The target was a VanZ-like domain-containing protein from Phycisphaerae: MNSAHGPLRPLARIAFVLYTTALLTATHWPGFSVSGPIDRTDLVIHCGAFCIWACLFYLARFVGGTCPTRRLIWTGVVGICFAAFDESTQPLFQRVFDWWDLLADCVGVLFGLGLIASARRVWPMFRGDLGS

The starting binder was an antibody Fv, with its heavy and light chains each numbered sequentially: VH: DVQLQESGPSLVKPSQTLSLTCSVTGDSIFLNSWSWIRKFPGNRLEYMGYVPFADFAYYNPSLKSRISITRDTSKNQYYLDLNSVTTEDTATYYCANIKRYYWGQGTLVTVSA VL: DIVLTQSPATLSVTPGNSVSLSCRASQSSVYVVHWYQQKSHESPRLLIKATNILESGIPSRFSGSGSGTDFTLSINSVETEDFGMYFCQQFLDYTLTFGGGTKLEIK

Predicted starting complex, target first:
Amino acid sequence: MNSAHGPLRPLARIAFVLYTTALLTATHWPGFSVSGPIDRTDLVIHCGAFCIWACLFYLARFVGGTCPTRRLIWTGVVGICFAAFDESTQPLFQRVFDWWDLLADCVGVLFGLGLIASARRVWPMFRGDLGS
Amino acid sequence: DVQLQESGPSLVKPSQTLSLTCSVTGDSIFLNSWSWIRKFPGNRLEYMGYVPFADFAYYNPSLKSRISITRDTSKNQYYLDLNSVTTEDTATYYCANIKRYYWGQGTLVTVSA
Amino acid sequence: DIVLTQSPATLSVTPGNSVSLSCRASQSSVYVVHWYQQKSHESPRLLIKATNILESGIPSRFSGSGSGTDFTLSINSVETEDFGMYFCQQFLDYTLTFGGGTKLEIK
């Protein structure tokens, strides 16, 4: 049984699990904060972190089968749900629920979807590695 | 810069409703969570309520039957209503954003006949 | 209900000496506490977050420690500007609680 993806899918899944674990640890660690040159640098980091998360989730192929469009839709849906879960569970670890953080997370997921869609158009051999 | 300013009466009679306004500049109250905190004359701090989103509030259980926190996003203001006050409600009242550590200057409200 | 018990209620100290303020949580699930200072006629100021992380702009003579249910704020070489009220605070599961406070006063 040869997968069309060879070792790429297992590596993507491992990377996703490790990244998601690190992300949840950072967003739930009491007292952890990031500062930078602007007032709300944490929003930029939220956006970037969830953009990366969305890209890794898409590559991991947990849902959507072989259809790239279905995988994009599921990445968006799961990503928004994950952002809501991530932010709403922070008060269990002495952190405050913040609507700006949730908004930045969602924008990050949408940017990730845009990057994936663009990559599929520019480099067909890279789109989903699913027989494009 | 975020600024919080409490306003309202400095004297309230027992059994009346204490009503305070928190005016916020430099940030939107719609997407932020705000709280009311009071300091009693003995320097004890008491959390009164926290509104994480929309009109869904978490109140201190000791106040739950008497307290209401509301907002007007068009004016960017939070409101505190504390019903049936007694002299034990005499305190300095603060509005605050606990996540960003912004506190208002506080307003002293005295409850006496 | 989560209760934070601070002791002593009042602590008198000569400037230059070191002190420790105690905060005990009623439940081990609290895990960490935050420390605030409030001087007369001022709003509370955050000193230490998550038990031992010093807030930006706070002098290094302040430090925090603790584990389980017992937490300590330490001030090395107390200065005259350090007198006032000190509160521990927790925010677990949408519940915000302050301790009863410790008044630090000149001996």
């Amino acid at each position: 049984m040869n997968s069309a993806h060879g070792p790429l899918r297992p590596l993507a899944r491992i990377a996703f699990v490790l990244y998601t674990t690190a992300l949840l640890t950072a967003t739930h660690w009491p007292g952890f904060s990031v500062s930078g040159p602007i007032d709300r640098t944490d929003l930029v980091i939220h956006c970037g972190a969830f953009c990366i998360w969305a890209c890794l989730f898409y590559l991991a192929r947990f849902v959507g089968g072989t259809c790239p469009t279905r995988r994009l839709i599921w990445t968006g849906v799961v990503g928004i749900c994950f952002a809501a879960f991530d932010e709403s569970t922070q008060p269990l670890f002495q952190r405050v629920f913040d609507w700006w953080d949730l908004l930045a997370d969602c924008v990050g997921v949408l940017f990730g979807l845009g990057l994936i869609a663009s990559a599929r158009r520019v480099w067909p051999m890279f789109r989903g590695d699913l027989g494009s | 810069d975020v600024q919080l300013q409490e306003s309202g009466p400095s004297l309230v009679k027992p059994s009346q409703t204490l009503s305070l306004t928190c005016s916020v500049t430099g940030d939107s109250i719609f997407l932020n969570s705000w709280s009311w905190i009071r300091k009693f004359p003995g320097n004890r701090l008491e959390y009164m309520g926290y509104v994480p989103f929309a009109d869904f509030a978490y109140y201190n259980p000791s106040l739950k039957s008497r307290i209401s926190i509301t907002r007007d996003t068009s004016k960017n203001q939070y409101y505190l209503d504390l019903n049936s006050v007694t002299t034990e409600d005499t305190a300095t009242y603060y509005c605050a954003n606990i996540k960003r550590y912004y506190w208002g200057q506080g307003t002293l409200v005295t409850v006496s006949a | 209900d989560i209760v934070l018990t601070q002791s002593p209620a009042t602590l008198s100290v000569t400037p230059g000496n070191s002190v420790s303020l105690s905060c005990r949580a009623s439940q081990s699930s609290v895990y960490v506490v935050h420390w605030y200072q409030q001087k007369s006629h001022e709003s509370p100021r955050l000193l230490i977050k998550a038990t031992n992380i010093l807030e930006s702009g706070i002098p290094s003579r302040f430090s925090g420690s603790g584990s389980g249910t017992d937490f300590t704020l330490s001030i090395n070489s107390v200065e005259t500007e350090d007198f006032g009220m000190y509160f521990c605070q927790q925010f677990l599961d949408y519940t915000l609680t302050f301790g009863g406070g410790t008044k630090l006063e000149i001996k």

The site combined helices and loops of the target. One stretch supplied Pro30, Gly31 and Ser33, followed by the mixed charges of Asp39, Arg40 and Asp42, and by Leu43. Another ran from Pro91 and Leu92 through Gln94 and Val96 to Trp99 and Trp100, which were flanked by Asp98 and Asp101. Every structure and binding outcome here was computed, and none was measured.

The first mutant combined heavy F30Y in CDR-H1 with light V32T/F91Q in CDR-L1 and CDR-L3. The starting antibody could not be placed reliably on the target, so the old residues had no assignable contacts. The net result was about the same predicted binding. The mutant also lacked a dependable pose, leaving no chemistry to interpret, and the starting antibody remained the parent sequence.

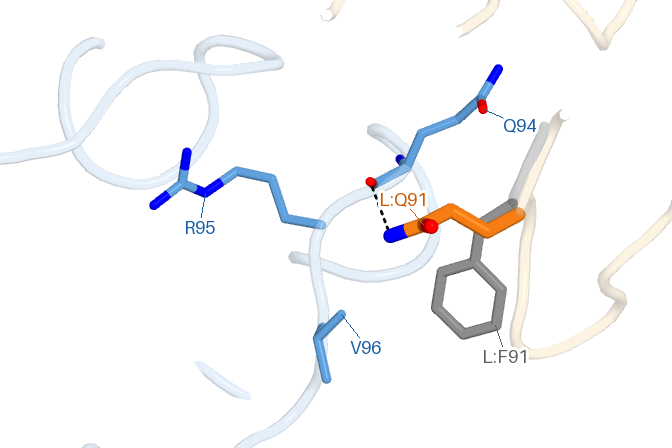
Light F91Q is shown near target Gln94, Arg95 and Val96, with the old side chain gray, the new one orange and the target residues blue. Each close-up shows one of several predicted models, with close polar atoms joined by dashes; a bond that most other predictions lack is treated as absent in the text.

Heavy D27R/L31F replaced an acidic and an aliphatic residue in CDR-H1, neither with a defined partner. With this pair, modelled binding got better, and a credible pose emerged. Heavy Arg27 formed a salt bridge with target Asp39, while heavy Phe31 lay against target Arg40 and Trp100 and hydrogen-bonded to that arginine through its backbone. Charge pairing and aromatic packing may both have helped, and both mutations were carried forward.

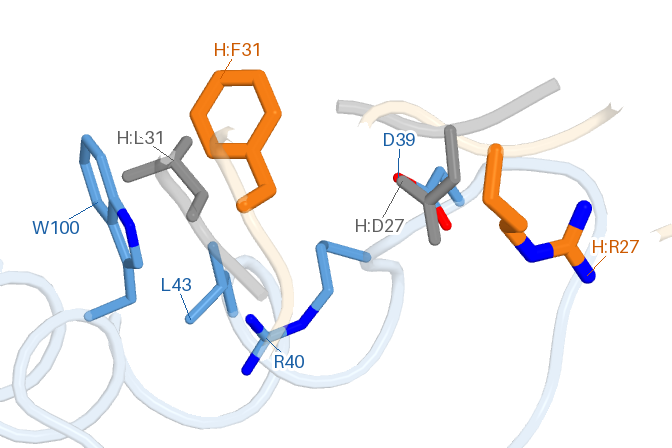
Heavy D27R/L31F is shown with target Asp39, Arg40, Leu43 and Trp100, the old binder overlaid on the new pose.

Light Y94S removed a CDR-L3 ring that rested on target Pro91 and Phe97. Once the binder took on this mutation, its predicted engagement was enhanced. The serine only grazed target Pro91, and heavy Tyr50 lost its packing against target Val96. These losses did not explain the gain, although a smaller residue may have let the loop settle more easily. The mutation joined the parent sequence.

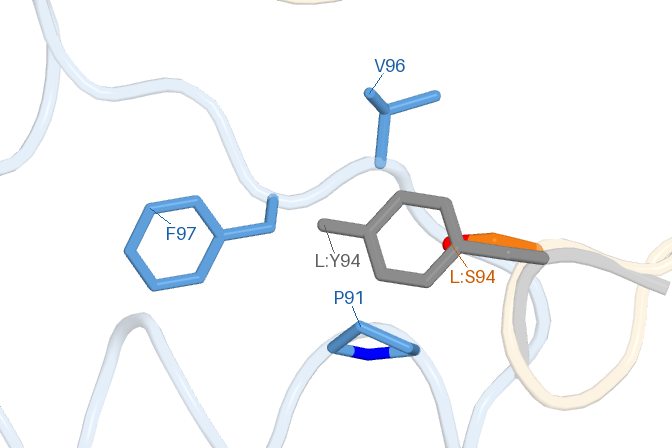
Light Y94S is shown with target Pro91, Val96 and Phe97.

Heavy R27Y was paired with light F91Q. Heavy Arg27 had bridged to target Asp39, while light Phe91 had contacted target Gln94 and Val96, with a backbone hydrogen bond to the glutamine. The verdict was far poorer predicted binding. No reliable pose remained, so the damage could not be traced to either position, and the pair was discarded.

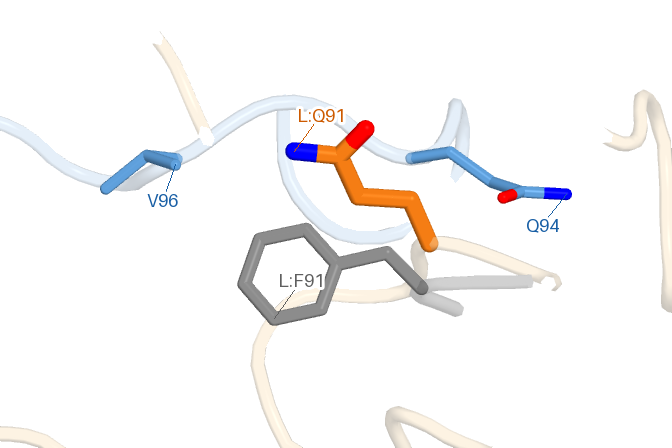
Light F91Q is shown with target Gln94 and Val96, the mutant overlaid on the earlier design's pose.

Heavy R27I and light D93L exchanged two charged residues for aliphatic ones. The arginine had paired with target Asp39, and the aspartate had shared a main-chain hydrogen bond with target Pro91. In this case, computed binding improved. Heavy Ile27 still touched target Asp39, whose salt bridge passed to heavy Arg100 as that residue left target Asp42. Light Leu93 kept the main-chain bond and added packing against target Pro91 and Leu92, while light Leu92 reached target Gln94. Covering the nonpolar patch plausibly helped, though the mutations acted together. Both were retained.

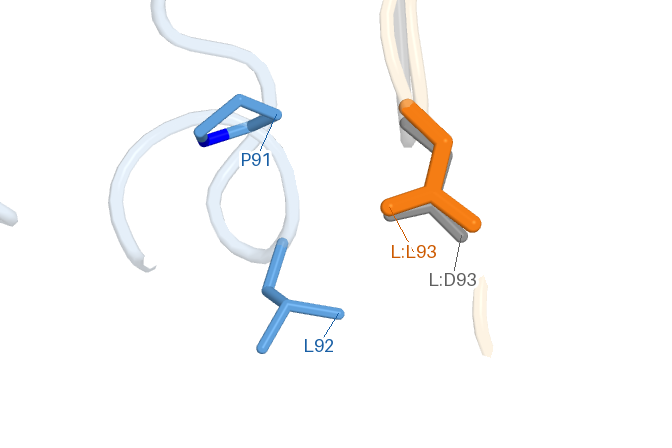
Light D93L is shown with target Pro91 and Leu92.

Heavy F53M, in CDR-H2, came with light V32S/Q90S. Heavy Phe53 had leaned on target Trp99 and Trp100. Light Val32 had packed against target Pro30 and Gln94 and made a backbone hydrogen bond to the latter, which light Gln90 only brushed. With these changes in place, engagement was predicted to be impaired. The methionine kept both tryptophan contacts, but the serines scarcely reached the target. Light Val30 and His34 lost their hydrogen bonds to target Gln94, and heavy Lys99 left target Val96. Loosening around the glutamine was a likely cause, and the parent sequence stood.

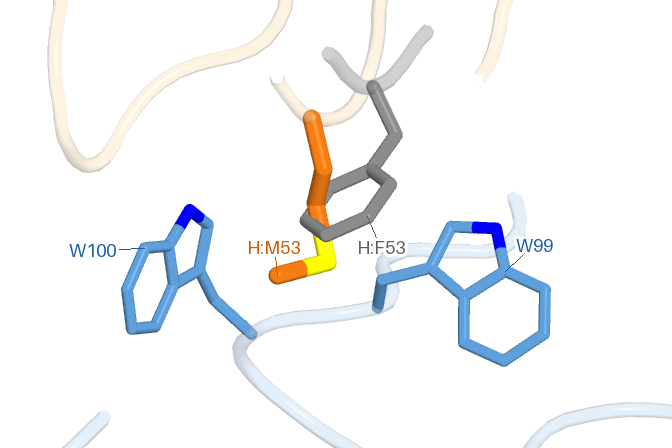
Heavy F53M is shown with target Trp99 and Trp100.

Heavy F31D/F53Y altered two rings that met target Trp100, the first also touching target Arg40 and the second target Trp99. The outcome was weaker modelled binding. Heavy Asp31 lost the former contacts and sat near the like charge of target Asp98, heavy Tyr53 retained only target Trp99, and light Leu92 slipped off target Gln94. Repulsion and reduced tryptophan coverage could each have contributed. Neither mutation was kept.

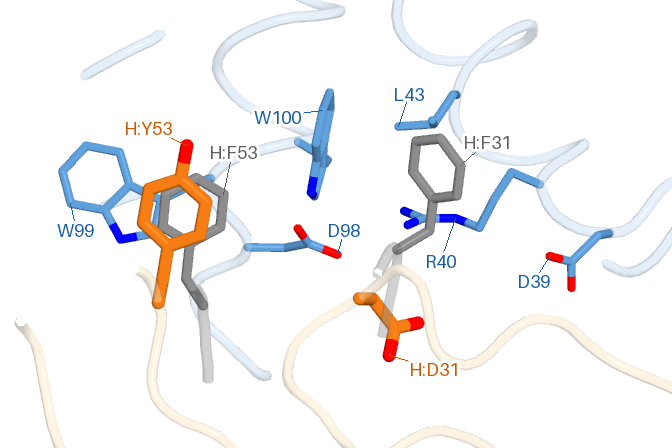
Heavy F31D/F53Y is shown with target Arg40, Asp98, Trp99, Trp100 and nearby residues.

Heavy R100E, in CDR-H3, accompanied light L93Y. The arginine had bridged to target Asp39 while lying close to target Arg40, and the leucine had covered target Pro91 and Leu92. As for this combination, predicted binding got worse. The glutamate found no steady partner, and the tyrosine kept the main-chain bond to target Pro91 but no longer packed against it. These losses apparently outweighed a new backbone hydrogen bond from heavy Ser28 to target Asp39, and the mutant was set aside.

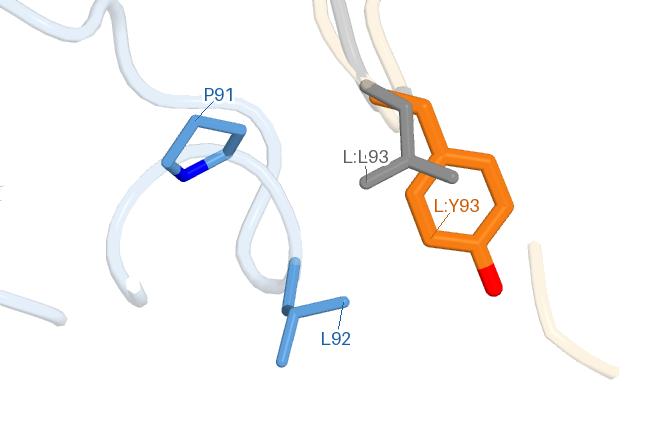
Light L93Y is shown with target Pro91 and Leu92.

Light F91N replaced a residue that touched target Val96 and hydrogen-bonded through its backbone to target Gln94. With asparagine there, the binder was expected to engage the target better. The backbone bond survived and the valine contact disappeared, so the contacts offered no clear reason for the gain. The ring was evidently dispensable here, which cautioned against blaming its removal alone for the earlier collapse with heavy R27Y and light F91Q. The parent sequence acquired light Asn91.

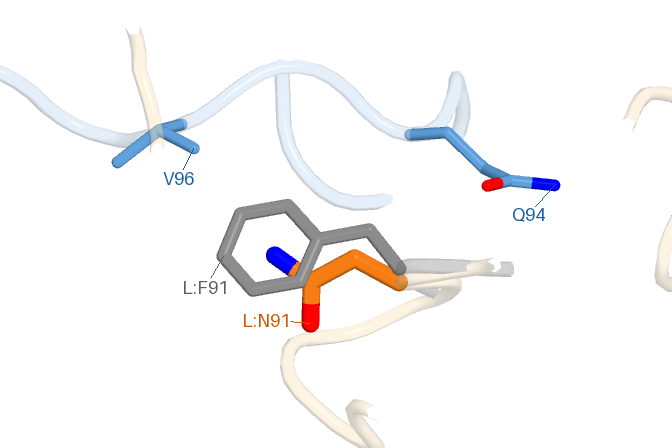
Light F91N is shown with target Gln94 and Val96.

Heavy F30T put a small polar residue in place of a CDR-H1 ring that lay against target Trp100. On balance, predicted binding was essentially unaffected. The threonine made only glancing contact with the tryptophan, suggesting that this ring had contributed little. The mutation was not adopted.

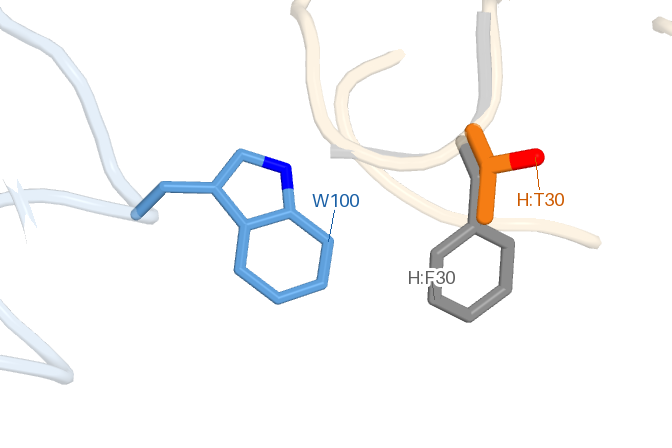
Heavy F30T is shown with target Trp100.

Heavy Y58F removed the hydroxyl from a CDR-H2 residue that had no consistent target contact. Here, computed binding got better. The phenylalanine settled against target Trp99, and heavy Phe31 gained contact with target Leu43. Without a hydroxyl to keep solvated, the ring may have approached the indole more readily. This mutant became the parent sequence.

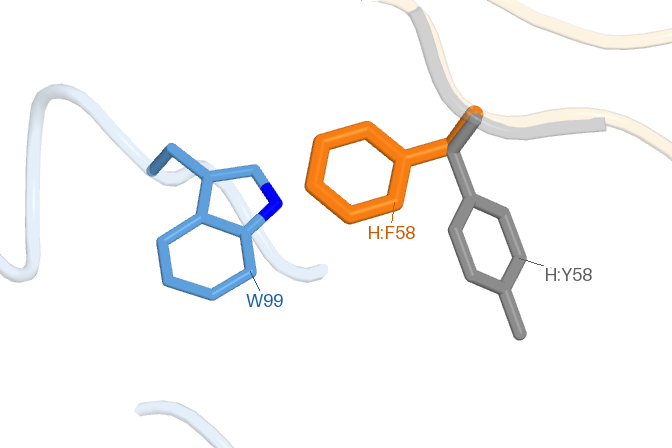
Heavy Y58F is shown with target Trp99.

Heavy I27R restored arginine where isoleucine had rested on target Asp39. With this reversion, modelled engagement was impaired. The arginine kept the packing and regained its salt bridge, so the contacts alone did not account for the decline. Because heavy Arg100 already paired with the same aspartate, another cation may not have repaid the cost of desolvating it. Isoleucine stayed.

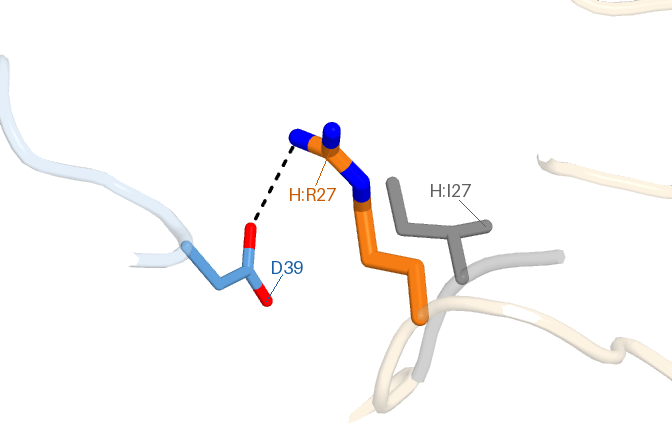
Heavy I27R is shown with target Asp39.

Light L92Y enlarged a CDR-L3 side chain that contacted the target's Leu92 and Gln94. The upshot was little change in predicted binding. The tyrosine kept the leucine contact and gave up the glutamine, implying some tolerance at this position. The parent sequence was unchanged.

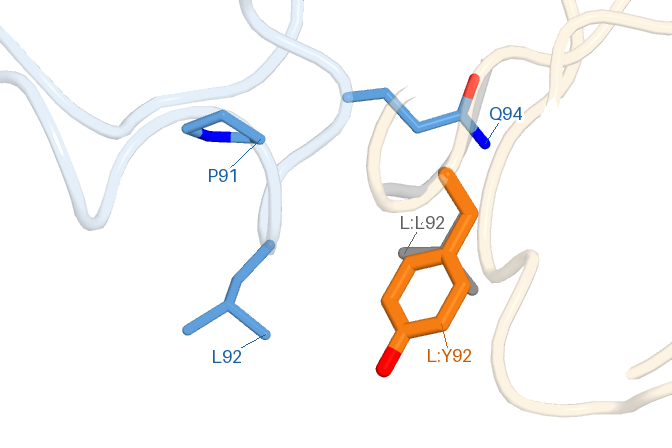
Light L92Y is shown with target Pro91, Leu92 and Gln94.

Heavy R100K conserved the charge of a residue that bridged to target Asp39 near target Arg40. When it came to this exchange, computed binding got worse. Lysine reproduced both the bridge and the like-charge approach. Elsewhere, heavy Tyr50 lost its hydrogen bond and packing with target Trp99, heavy Phe31 traded target Leu43 for Arg40, and heavy Phe30 gained a backbone bond to target Trp100. The penalty may therefore have been indirect, arising around target Trp99. The mutation was dropped.

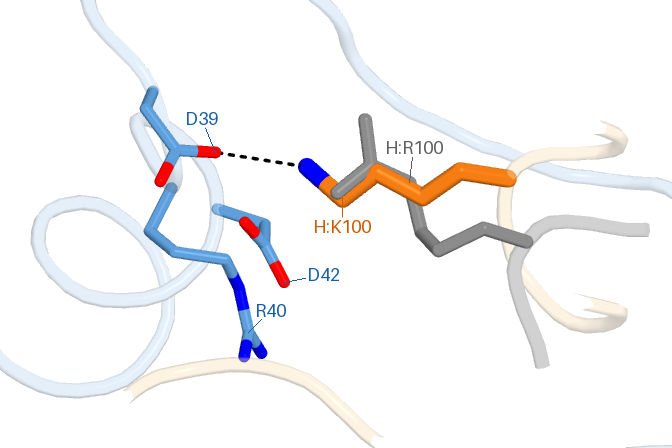
Heavy R100K is shown with target Asp39, Arg40 and Asp42.

Heavy R100Y was combined with light L92Y, replacing the partner of target Asp39 and the leucine that touched target Leu92 and Gln94. In a binder carrying both, engagement was predicted to be roughly preserved. Heavy Tyr100 packed against target Arg40 and hydrogen-bonded to it, light Tyr92 kept only target Leu92, and heavy Asn32 lost a hydrogen bond to target Asp39. Relief of repulsion between the arginines may have offset the lost salt bridge. The parent sequence was retained.

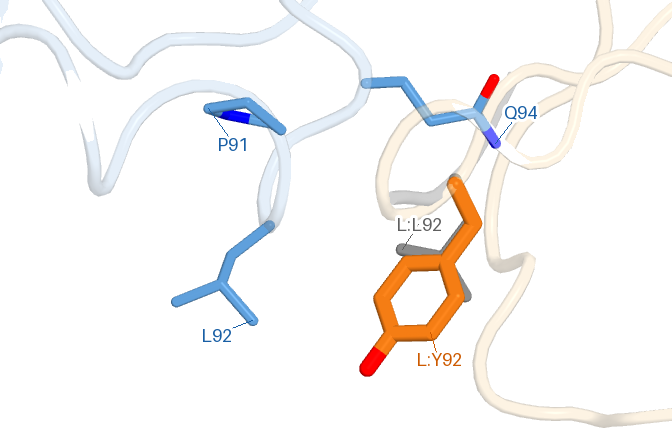
Light L92Y, from the double mutant, is shown with target Pro91, Leu92 and Gln94.

Heavy I27R/F30T/R100Y spanned CDR-H1 and CDR-H3. In the parent sequence, heavy Ile27 and Arg100 both met target Asp39, while heavy Phe30 by then had no steady contact. The net result was improved predicted binding. Heavy Arg27 took over the salt bridge, albeit near target Arg40, to which heavy Tyr100 hydrogen-bonded, and heavy Thr30 just brushed target Trp100. Heavy Phe31, Asn32 and Lys99 lost contacts with target Leu43, Asp39 and Asp42, respectively. Arginine at heavy position 27 may have been useful once heavy Arg100 no longer competed for the aspartate, but no single mutation could be credited. All three were kept.

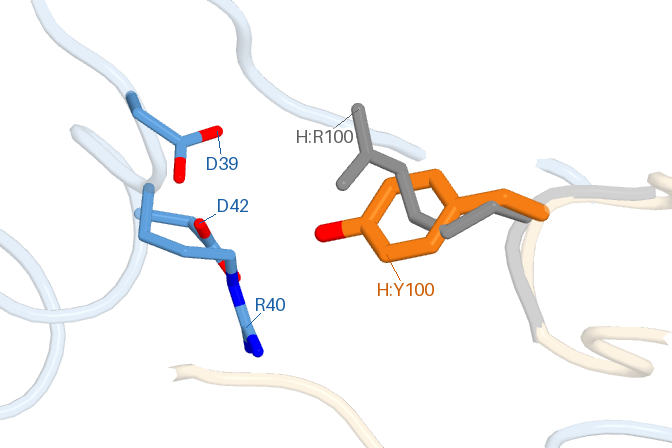
Heavy R100Y is shown with target Asp39, Arg40 and Asp42.

The best design overall carried heavy D27R/F30T/L31F/Y58F/R100Y and light F91N/D93L/Y94S, and was predicted to bind far better than the starting antibody, through a well-defined interface: VH: DVQLQESGPSLVKPSQTLSLTCSVTGRSITFNSWSWIRKFPGNRLEYMGYVPFADFAFYNPSLKSRISITRDTSKNQYYLDLNSVTTEDTATYYCANIKYYYWGQGTLVTVSA VL: DIVLTQSPATLSVTPGNSVSLSCRASQSSVYVVHWYQQKSHESPRLLIKATNILESGIPSRFSGSGSGTDFTLSINSVETEDFGMYFCQQNLLSTLTFGGGTKLEIK

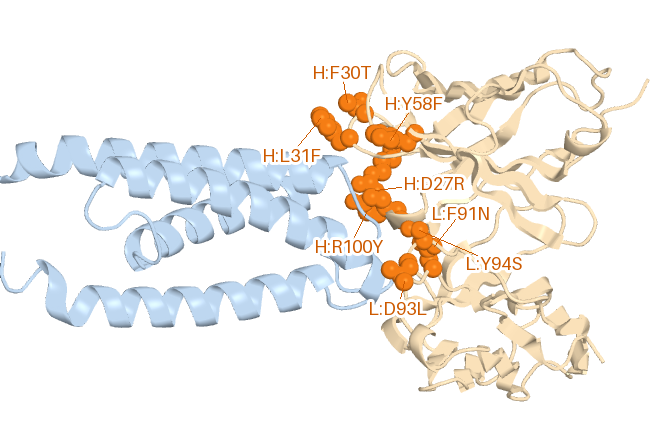
The whole final complex is shown with the target pale blue, the binder pale orange and the side chains that differ from the start as orange spheres.

The predictions favored a largely aromatic surface around target Trp99 and Trp100, built from phenylalanines at heavy positions 31, 53 and 58 together with heavy Tyr50 and Pro52. They also favored hydrogen bonds to target Gln94 from light His34 and the backbones of light Val30, Val32 and Asn91. Aliphatic side chains suited the nearby nonpolar patches, with light Leu93 on target Pro91 and Leu92, light Val32 on target Pro30, and heavy Ile98 on target Val96. At light positions 91 and 94, asparagine and serine were preferred to the original rings.

Among the charges, the models favored one cationic partner for target Asp39, best supplied by heavy Arg27 with a neutral heavy Tyr100 facing target Arg40, while heavy Lys99 paired with target Asp98 and Asp101. They disfavored arginines at both heavy 27 and 100, and lysine at heavy 100. On the less certain evidence of combined mutations, they also argued against acidic residues at heavy 31 or 100, serine at light 32, and especially heavy Tyr27 together with light Gln91.